Student: An arginine on one of the target's helices lies among the binder's loops, with an aspartate, a threonine and another arginine all close by. The target is a bacterial 2-amino-thiazoline-4-carboxylic acid hydrolase, and the binder is a nanobody.

Target: MDSTDVKNIPLFDEIKIQTKVILPILNALRAELGKEKADTLICNALRPHVRDVYHQIGERKSGTPHEKWEQVWDEVRPRIGENVERDFIKNDSNGREYNVKRCRFAEYFKELNEPELGTILMCDFDYYIAEIGDPIVELTRTQTIMEGADHCDFCYRFNKG

Starting nanobody: EVQLVESGGGLVQAGGSLRLSCAASGSDVIFDSMRWYRQAPGKQRELVASIRYDGKTGYVDSVKGRFTISRDNAENTLYLQMNSLKPEDTAVYYCWDRGTGFRIGEYWGQGTQVTVSS

Predicted starting complex, target first:
């Protein structure tokens, strides 16, 4: 990428590029160490990195934790685009609830037979972004399409603080 | 398997202090993000305090200035120092760990009762 601004790359393209590099390395580690140990090493290496990516976005925002959380999503959501389809249930001052009925990221990682890697690279960022709004923005999500459910069940509670 | 065990609850007079502890076992990743919650009788569970992997802390308004969350990574233990306790702080207090790695989950302790008498 010759001097181009990478911040505008669609997130799905970025994730596919990352996965194409990570997966051969992960498979080499699995062959040497076994699946359980290799997967743990990769998870421990990637989790702080992915969290830092989203927390650095939050560090560039200003205002209350809730306002920062909203601004981070304002930056991130366009990069997701139409790859995630949401059905809103509730959106008011006390909370936000929606279901994700289709997630092309989940389709991609499930086709690779790597839903756990998909969780590390994608699904976990919802919690990392929620941490930017901590303690005001509290996320509960009990299931994901990535892990085999028919929808992801997002429930945000906006606490007083 | 992650197990979280709270201790340090009890009966205390208004204005007093308690120190809650949450010992974690069976997990190498509990140092990530942890929280204290509480649930008073007949009320919804509420977040009280949080601590991020990098040590940054957060508090809800009702406890700011009175409660301090901390952790000891060497001992795998989360703490909640509660000062200037009020009867409104009476609740069962729970520690919480998001659970990280390839399996996303939420791990809860069994809770410890805090009762603040007037």
């Amino acid at each position: 990428m010759d001097s181009t601004d990478v911040k505008n790359i669609p997130l799905f393209d970025e994730i596919k590029i990352q996965t194409k590099v990570i997966l051969p390395i992960l498979n080499a580690l699995r062959a040497e160490l076994g699946k359980e140990k290799a997967d743990t090493l990769i998870c421990n290496a990637l989790r702080p990195h992915v969290r830092d990516v989203y927390h650095q976005i939050g560090e560039r925002k200003s205002g209350t934790p809730h306002e920062k959380w909203e601004q981070v999503w304002d930056e991130v959501r366009p990069r997701i685009g139409e790859n995630v389809e949401r059905d809103f249930i509730k959106n008011d001052s006390n909370g936000r609830e929606y279901n994700v009925k289709r997630c092309r990221f989940a389709e991609y990682f499930k086709e690779l037979n790597e839903p756990e890697l998909g969780t590390i690279l994608m699904c976990d960022f919802d919690y990392y972004i929620a941490e930017i709004g901590d303690p005001i923005v509290e996320l509960t999500r009990t299931q994901t399409i990535m892990e085999g459910a028919d929808h992801c069940d997002f429930c945000y509670r906006f606490n007083k603080g | 398997e992650v197990q979280l065990v709270e201790s340090g609850g009890g009966l205390v007079q208004a204005g007093g202090s308690l120190r809650l502890s949450c010992a974690a076992s069976g997990s190498d990743v509990i140092f990530d993000s942890m929280r204290w919650y509480r649930q008073a009788p007949g009320k919804q569970r509420e977040l009280v305090a949080s601590i991020r992997y990098d040590g940054k802390t957060g508090y809800v308004d009702s406890v700011k200035g009175r409660f301090t969350i901390s952790r000891d990574n060497a001992e795998n233990t989360l703490y909640l120092q509660m000062n200037s306790l009020k009867p409104e702080d009476t609740a069962v207090y729970y520690c919480w760990d998001r659970g990280t790695g390839f399996r996303i989950g939420e791990y809860w302790g069994q809770g410890t009762q805090v009762t603040v008498s007037s």

Tutor: That arginine is the target's R47. Numbering runs sequentially along each chain, without an antibody scheme. Every structure and outcome here is a prediction, with no measured affinity behind it. Each variant is compared with the parent sequence, the best design so far.

Student: What happens with G58S and T100K? The binder's G58, in CDR2, only grazes target P135, while T100 in CDR3 rests against target R47.

Tutor: The variant ranks lower and has no reliable pose. A lysine beside R47 could bring charge repulsion, though the serine may contribute too.

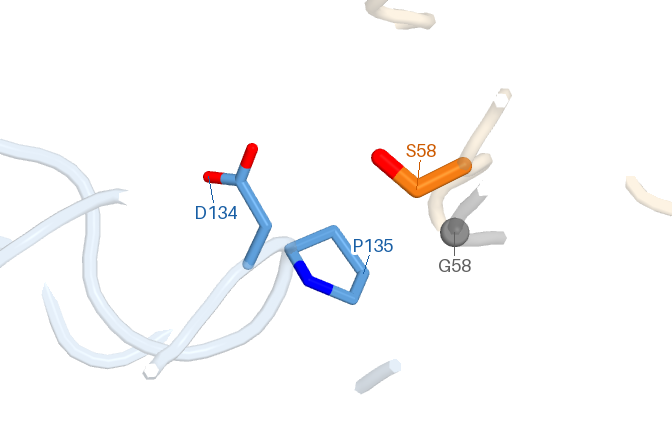
G58S near target D134 and P135, with the old side chain gray, the new one orange and target residues blue. Each close-up shows one of several predicted models, with close polar atoms joined by dashes; the discussion ignores those that don't recur across predictions.

Student: And Y53D with F102L? Y53 in CDR2 leans on target R51, and F102 in CDR3 covers target D39, C43, E116 and I120.

Tutor: Predicted binding is about unchanged, so the parent sequence stays. D53 forms salt bridges with target R47 and R51, while the smaller L102 reaches target D39 and T40. New charge pairing may offset lost aromatic packing.

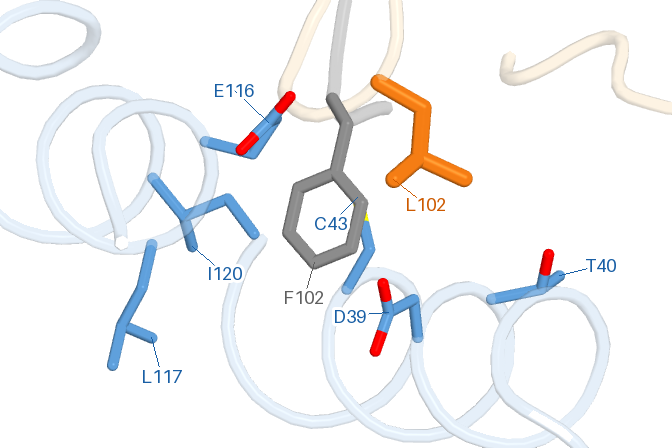
F102L among target D39, T40, C43, E116 and I120.

Student: In CDR1, S33 hydrogen-bonds to target E131, and R35 forms a salt bridge with target D134. What about S33W and R35Y?

Tutor: They are expected to reduce affinity sharply, and no dependable pose emerges. The rings may crowd this acidic patch, and tyrosine cannot supply the charge that pairs with D134.

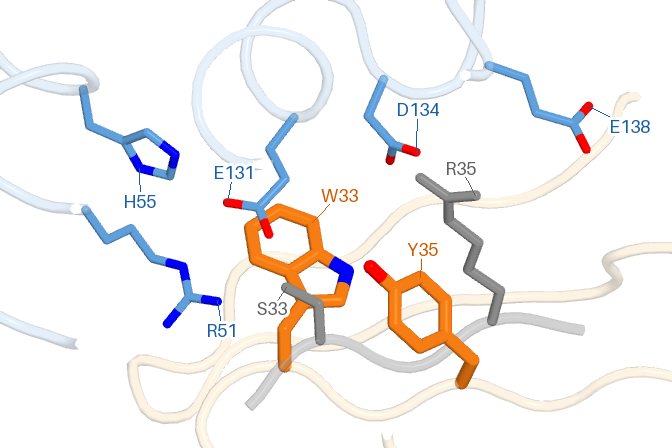
S33W and R35Y with target R51, H55, E131, D134 and E138.

Student: How about S50E and R98T? S50 in CDR2 hydrogen-bonds to target D134. R98 in CDR3 pairs with target D124 and lies against Y127, but sits near the like-charged R47.

Tutor: This is a far poorer predicted binder, with an uncertain pose. Glutamate would put negative charge beside D134, and threonine is probably too short to replace the arginine's contacts.

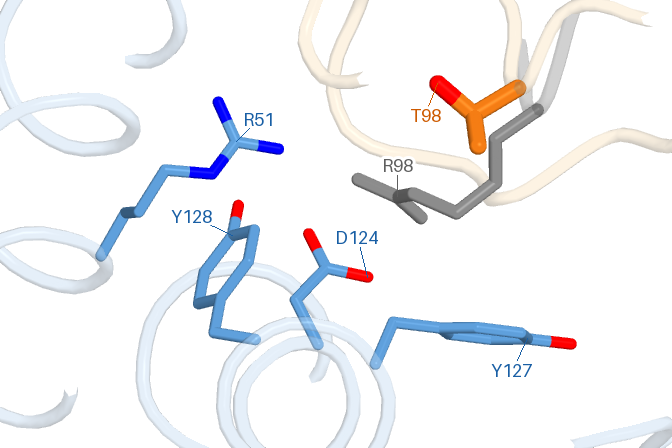
R98T laid onto the parent's pose, with target R51, D124, Y127 and Y128.

Student: What of F102L with I104L? F102 still covers the target's C43 patch, and I104, also in CDR3, touches target T119 and D124.

Tutor: The pair is predicted to boost binding greatly and becomes the parent sequence. L102 contacts target D39 and C43, and L104 nestles among target R47, D124, Y127 and Y128. Binder R103 gains a salt bridge with target E147, while binder R98 leaves both D124 and the repulsive R47. Leucine branches farther from the backbone than isoleucine, which may let the loop seat better. F102L also appeared in the neutral variant, which points toward I104L, but neither substitution is tested alone.

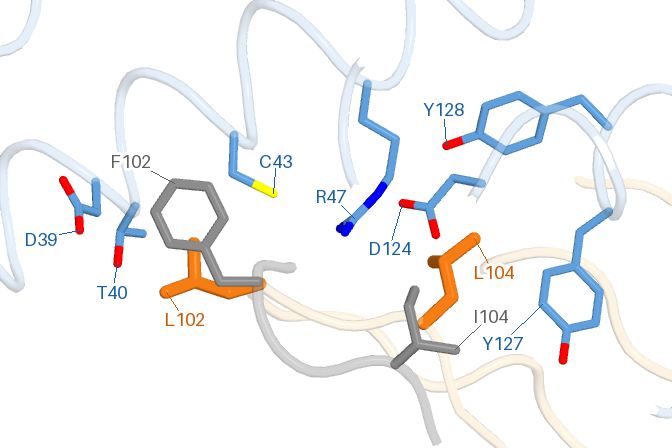
F102L and I104L with target D39, C43, R47, D124, Y127 and Y128.

Student: How do S50D and T100D fare? S50 bonds to target D134, and T100 now only brushes target R47.

Tutor: They rank far lower, without a trustworthy pose. Aspartate might seem to suit R47, but the variant again puts an acid beside D134, a plausible source of repulsion.

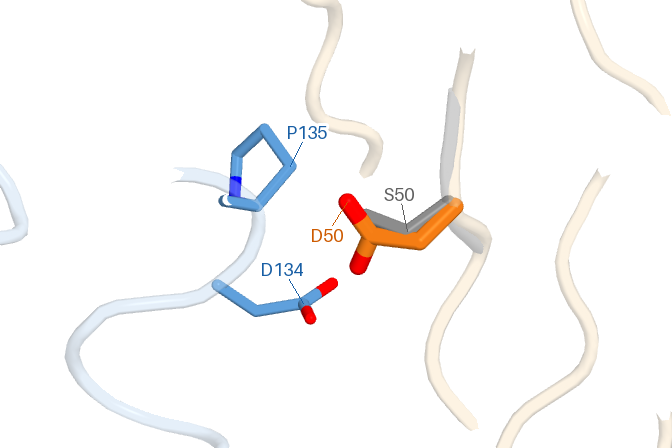
S50D laid onto the parent's pose, beside target D134 and P135.

Student: Consider D32E and R98H. D32 in CDR1 pairs with target R51 near the like-charged E131, and R98 lies on target Y127.

Tutor: Expected affinity is much reduced. E32 bridges to target R47 and R51, and H98 still touches Y127, but the pose shifts. Binder R35 loses its salt bridge to target D134, and binder Y53 its hydrogen bond to target H55. The local gain seems to cost contacts elsewhere.

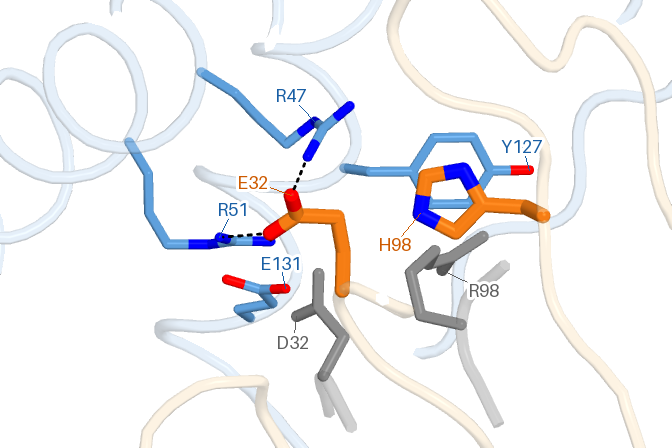
D32E and R98H with target R47, R51, Y127 and E131.

Student: And R98G with G101S? R98 contacts target Y127, while G101 in CDR3 makes a backbone hydrogen bond to target R47.

Tutor: Binding is predicted to diminish steeply, and the pose is unresolved. Glycine at 98 removes the side chain that meets Y127, and serine at 101 may disfavor a backbone shape that glycine adopts easily.

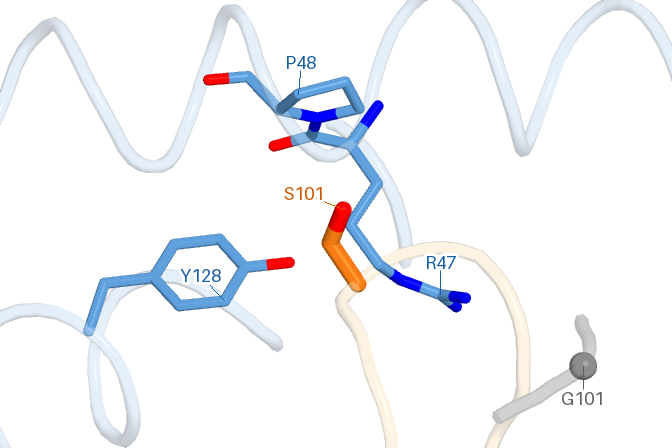
G101S laid onto the parent's pose, near target R47, P48 and Y128.

Student: What about R35K and R52H? R35 pairs with target D134, and R52 in CDR2 hydrogen-bonds to target H55.

Tutor: That variant ranks far lower. K35 hardly reaches D134, and H52 lies against target E131 and D134 instead of H55. Binder S33 and Y53 lose their hydrogen bonds too. Positive charge alone may be insufficient at 35, where arginine offers reach and a broad bonding group.

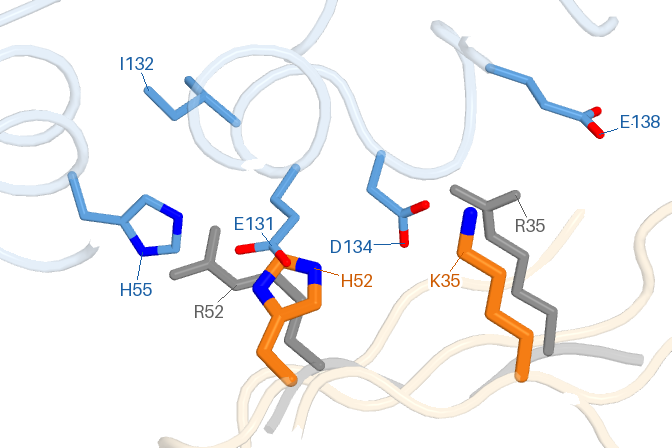
R35K and R52H with target H55, E131, D134 and E138.

Student: Then D32V and S50R? The original residues bond to target R51 and D134, respectively.

Tutor: The result is a much poorer predicted binder with no settled pose. Valine cannot form the salt bridge. Arginine complements D134 in charge but may be too large next to binder R35. Residues of either charge at 50 accompany losses, suggesting limited room, although each comes with another substitution.

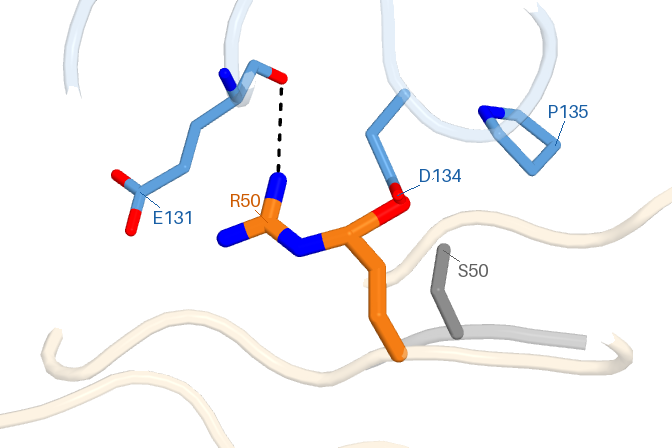
S50R near target E131, D134 and P135.

Student: How does Y53D do with G101N? Y53 rests on target R51 and H55, hydrogen-bonding to the latter, and G101's backbone bonds to target R47.

Tutor: Affinity is expected to fall sharply, and no convincing pose is found. Aspartate gives up the ring, while asparagine may strain or crowd the loop at 101, as serine might.

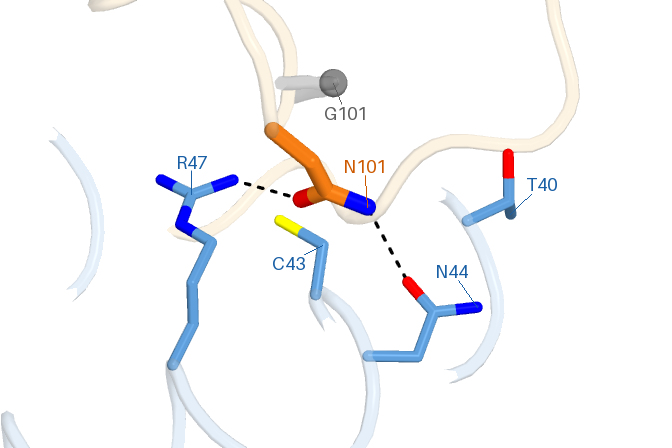
G101N near target T40, C43, N44 and R47.

Student: And Y53D with R52T? Both original residues hydrogen-bond to target H55.

Tutor: This pair is predicted to diminish binding greatly. D53 forms a salt bridge with target R51, but T52 merely skims that residue, and neither holds H55. Framework D61 of the binder also loses target K160. Y53D was tolerated earlier, when Y53 had no H55 bond and R52 was intact, so its cost probably depends on context.

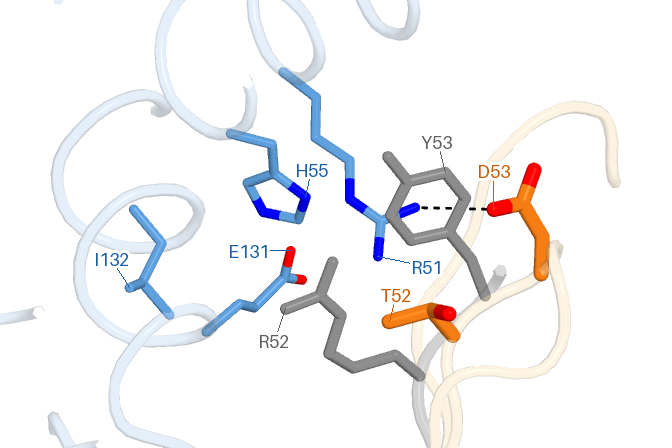
R52T and Y53D with target R51, H55, E131 and I132.

Student: What do I30S and S33L do in CDR1? I30 has no lasting target contact, and S33 hydrogen-bonds to target E131.

Tutor: They are expected to enhance affinity and are carried into the parent sequence. S30 also stays clear of the target, while L33 lies against target E131 and D134. Binder R98 gains a salt bridge to E131, binder T100 settles on target R47, and binder D32 no longer sits near E131. Leucine may fit against the carbon portions of the acidic side chains while leaving E131 free for R98, though S30 could help indirectly.

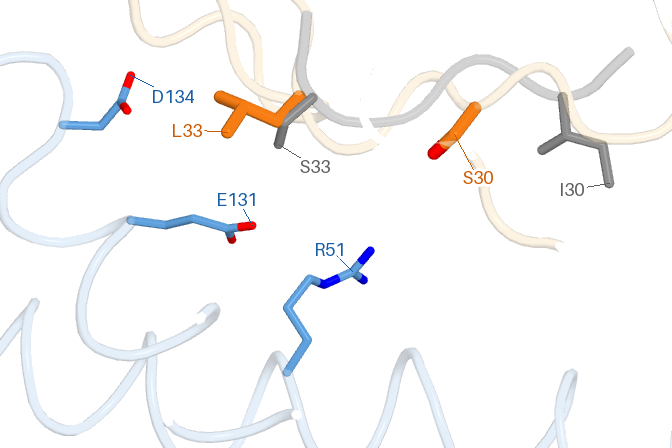
I30S and S33L with target R51, E131 and D134.

Student: What about L33Q and Y59F? L33 contacts target E131 and D134, while Y59 in CDR2 lightly touches target P135 and I136.

Tutor: The variant ranks far lower. Q33 keeps contact with E131 and hydrogen-bonds to D134, and F59 still grazes P135. Yet binder T100 loses its packing on target R47, and binder L104 on target Y127. These distant losses hint at poorer seating, but the local contacts don't explain so large a drop.

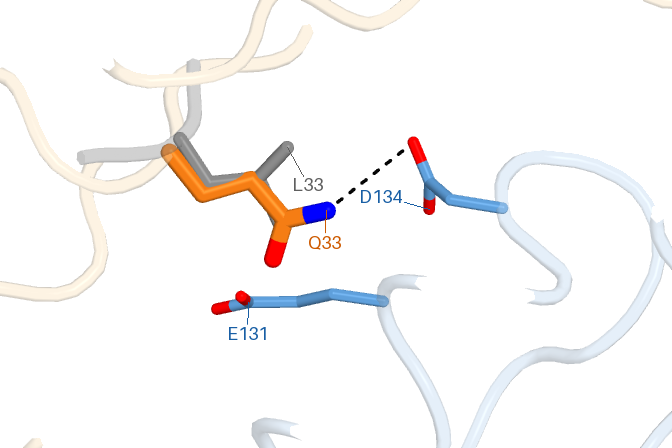
L33Q beside target E131 and D134.

Student: And L102W with R103H? L102 touches target T40 and C43, with a backbone bond to R47, and R103 pairs with target E147.

Tutor: It is a poorer predicted binder. W102 keeps the backbone bond and spreads over target D39, C43, E116 and I120, while H103 has a hydrogen bond to E147 in place of the salt bridge. Binder T100 loses target R47, and binder L33 loses target D134. The broader ring apparently fails to repay those losses.

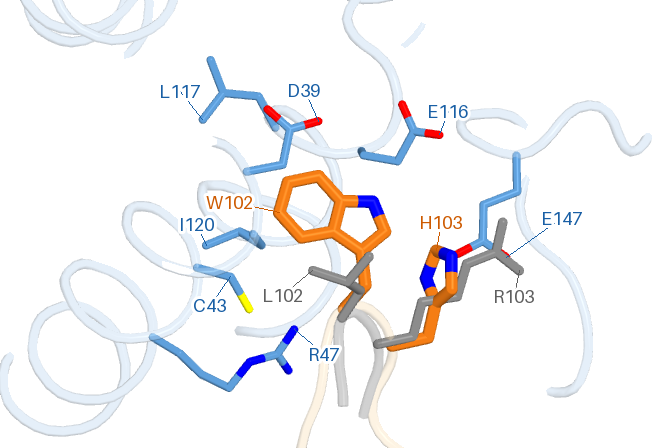
L102W and R103H with target D39, C43, R47, E116, I120 and E147.

Student: How about R35N and L104M? R35 pairs with target D134, and L104 sits among target R47, D124, Y127 and Y128.

Tutor: Predicted binding is heavily diminished, with no credible pose. Asparagine lacks arginine's charge and length, and flexible methionine may fill leucine's niche less snugly. Either could be responsible.

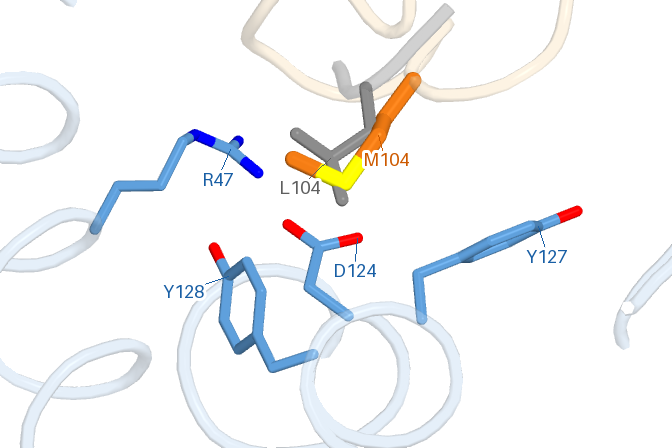
L104M among target R47, D124, Y127 and Y128.

Student: Which design is best overall?

Tutor: The one carrying I30S, S33L, F102L and I104L, which ranks far higher than the start and has a confidently predicted interface.

Final nanobody: EVQLVESGGGLVQAGGSLRLSCAASGSDVSFDLMRWYRQAPGKQRELVASIRYDGKTGYVDSVKGRFTISRDNAENTLYLQMNSLKPEDTAVYYCWDRGTGLRLGEYWGQGTQVTVSS

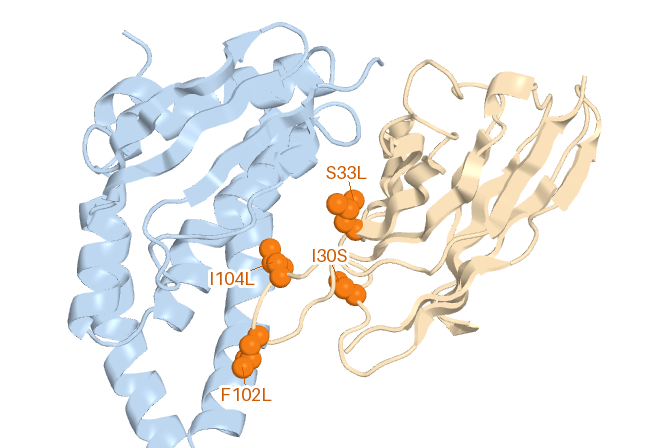
The final complex, with the target pale blue, the binder pale orange and side chains that differ from the start as orange spheres.

Student: So what does this target want from a binder?

Tutor: The predictions favor a CDR3 fitted around target R47, with backbone hydrogen bonds from binder T100, G101 and L102. They favor leucine at 102 against target T40 and C43, and at 104 beside target Y127 and Y128. The target's acids are met by binder arginines: R35 for D134, R98 for E131 and R103 for E147. Leucine at 33 and a small hydrogen-bonding serine at 50 complete the patch around D134.

Binder D32 supplies an acid for target R51, while binder R52 and Y53 hold target H55. The binder's framework contributes too, through Y37 and L47 at target E138, R45 at target R157 and D61 at target K160.

The predictions disfavor charged residues at 50 or 100, replacing G101, and giving up the arginines at 35, 52 or 98. Because substitutions come in pairs, these remain inferences about single positions. Above all, avoid gaining a local bond or a broader ring contact at the expense of the overall fit.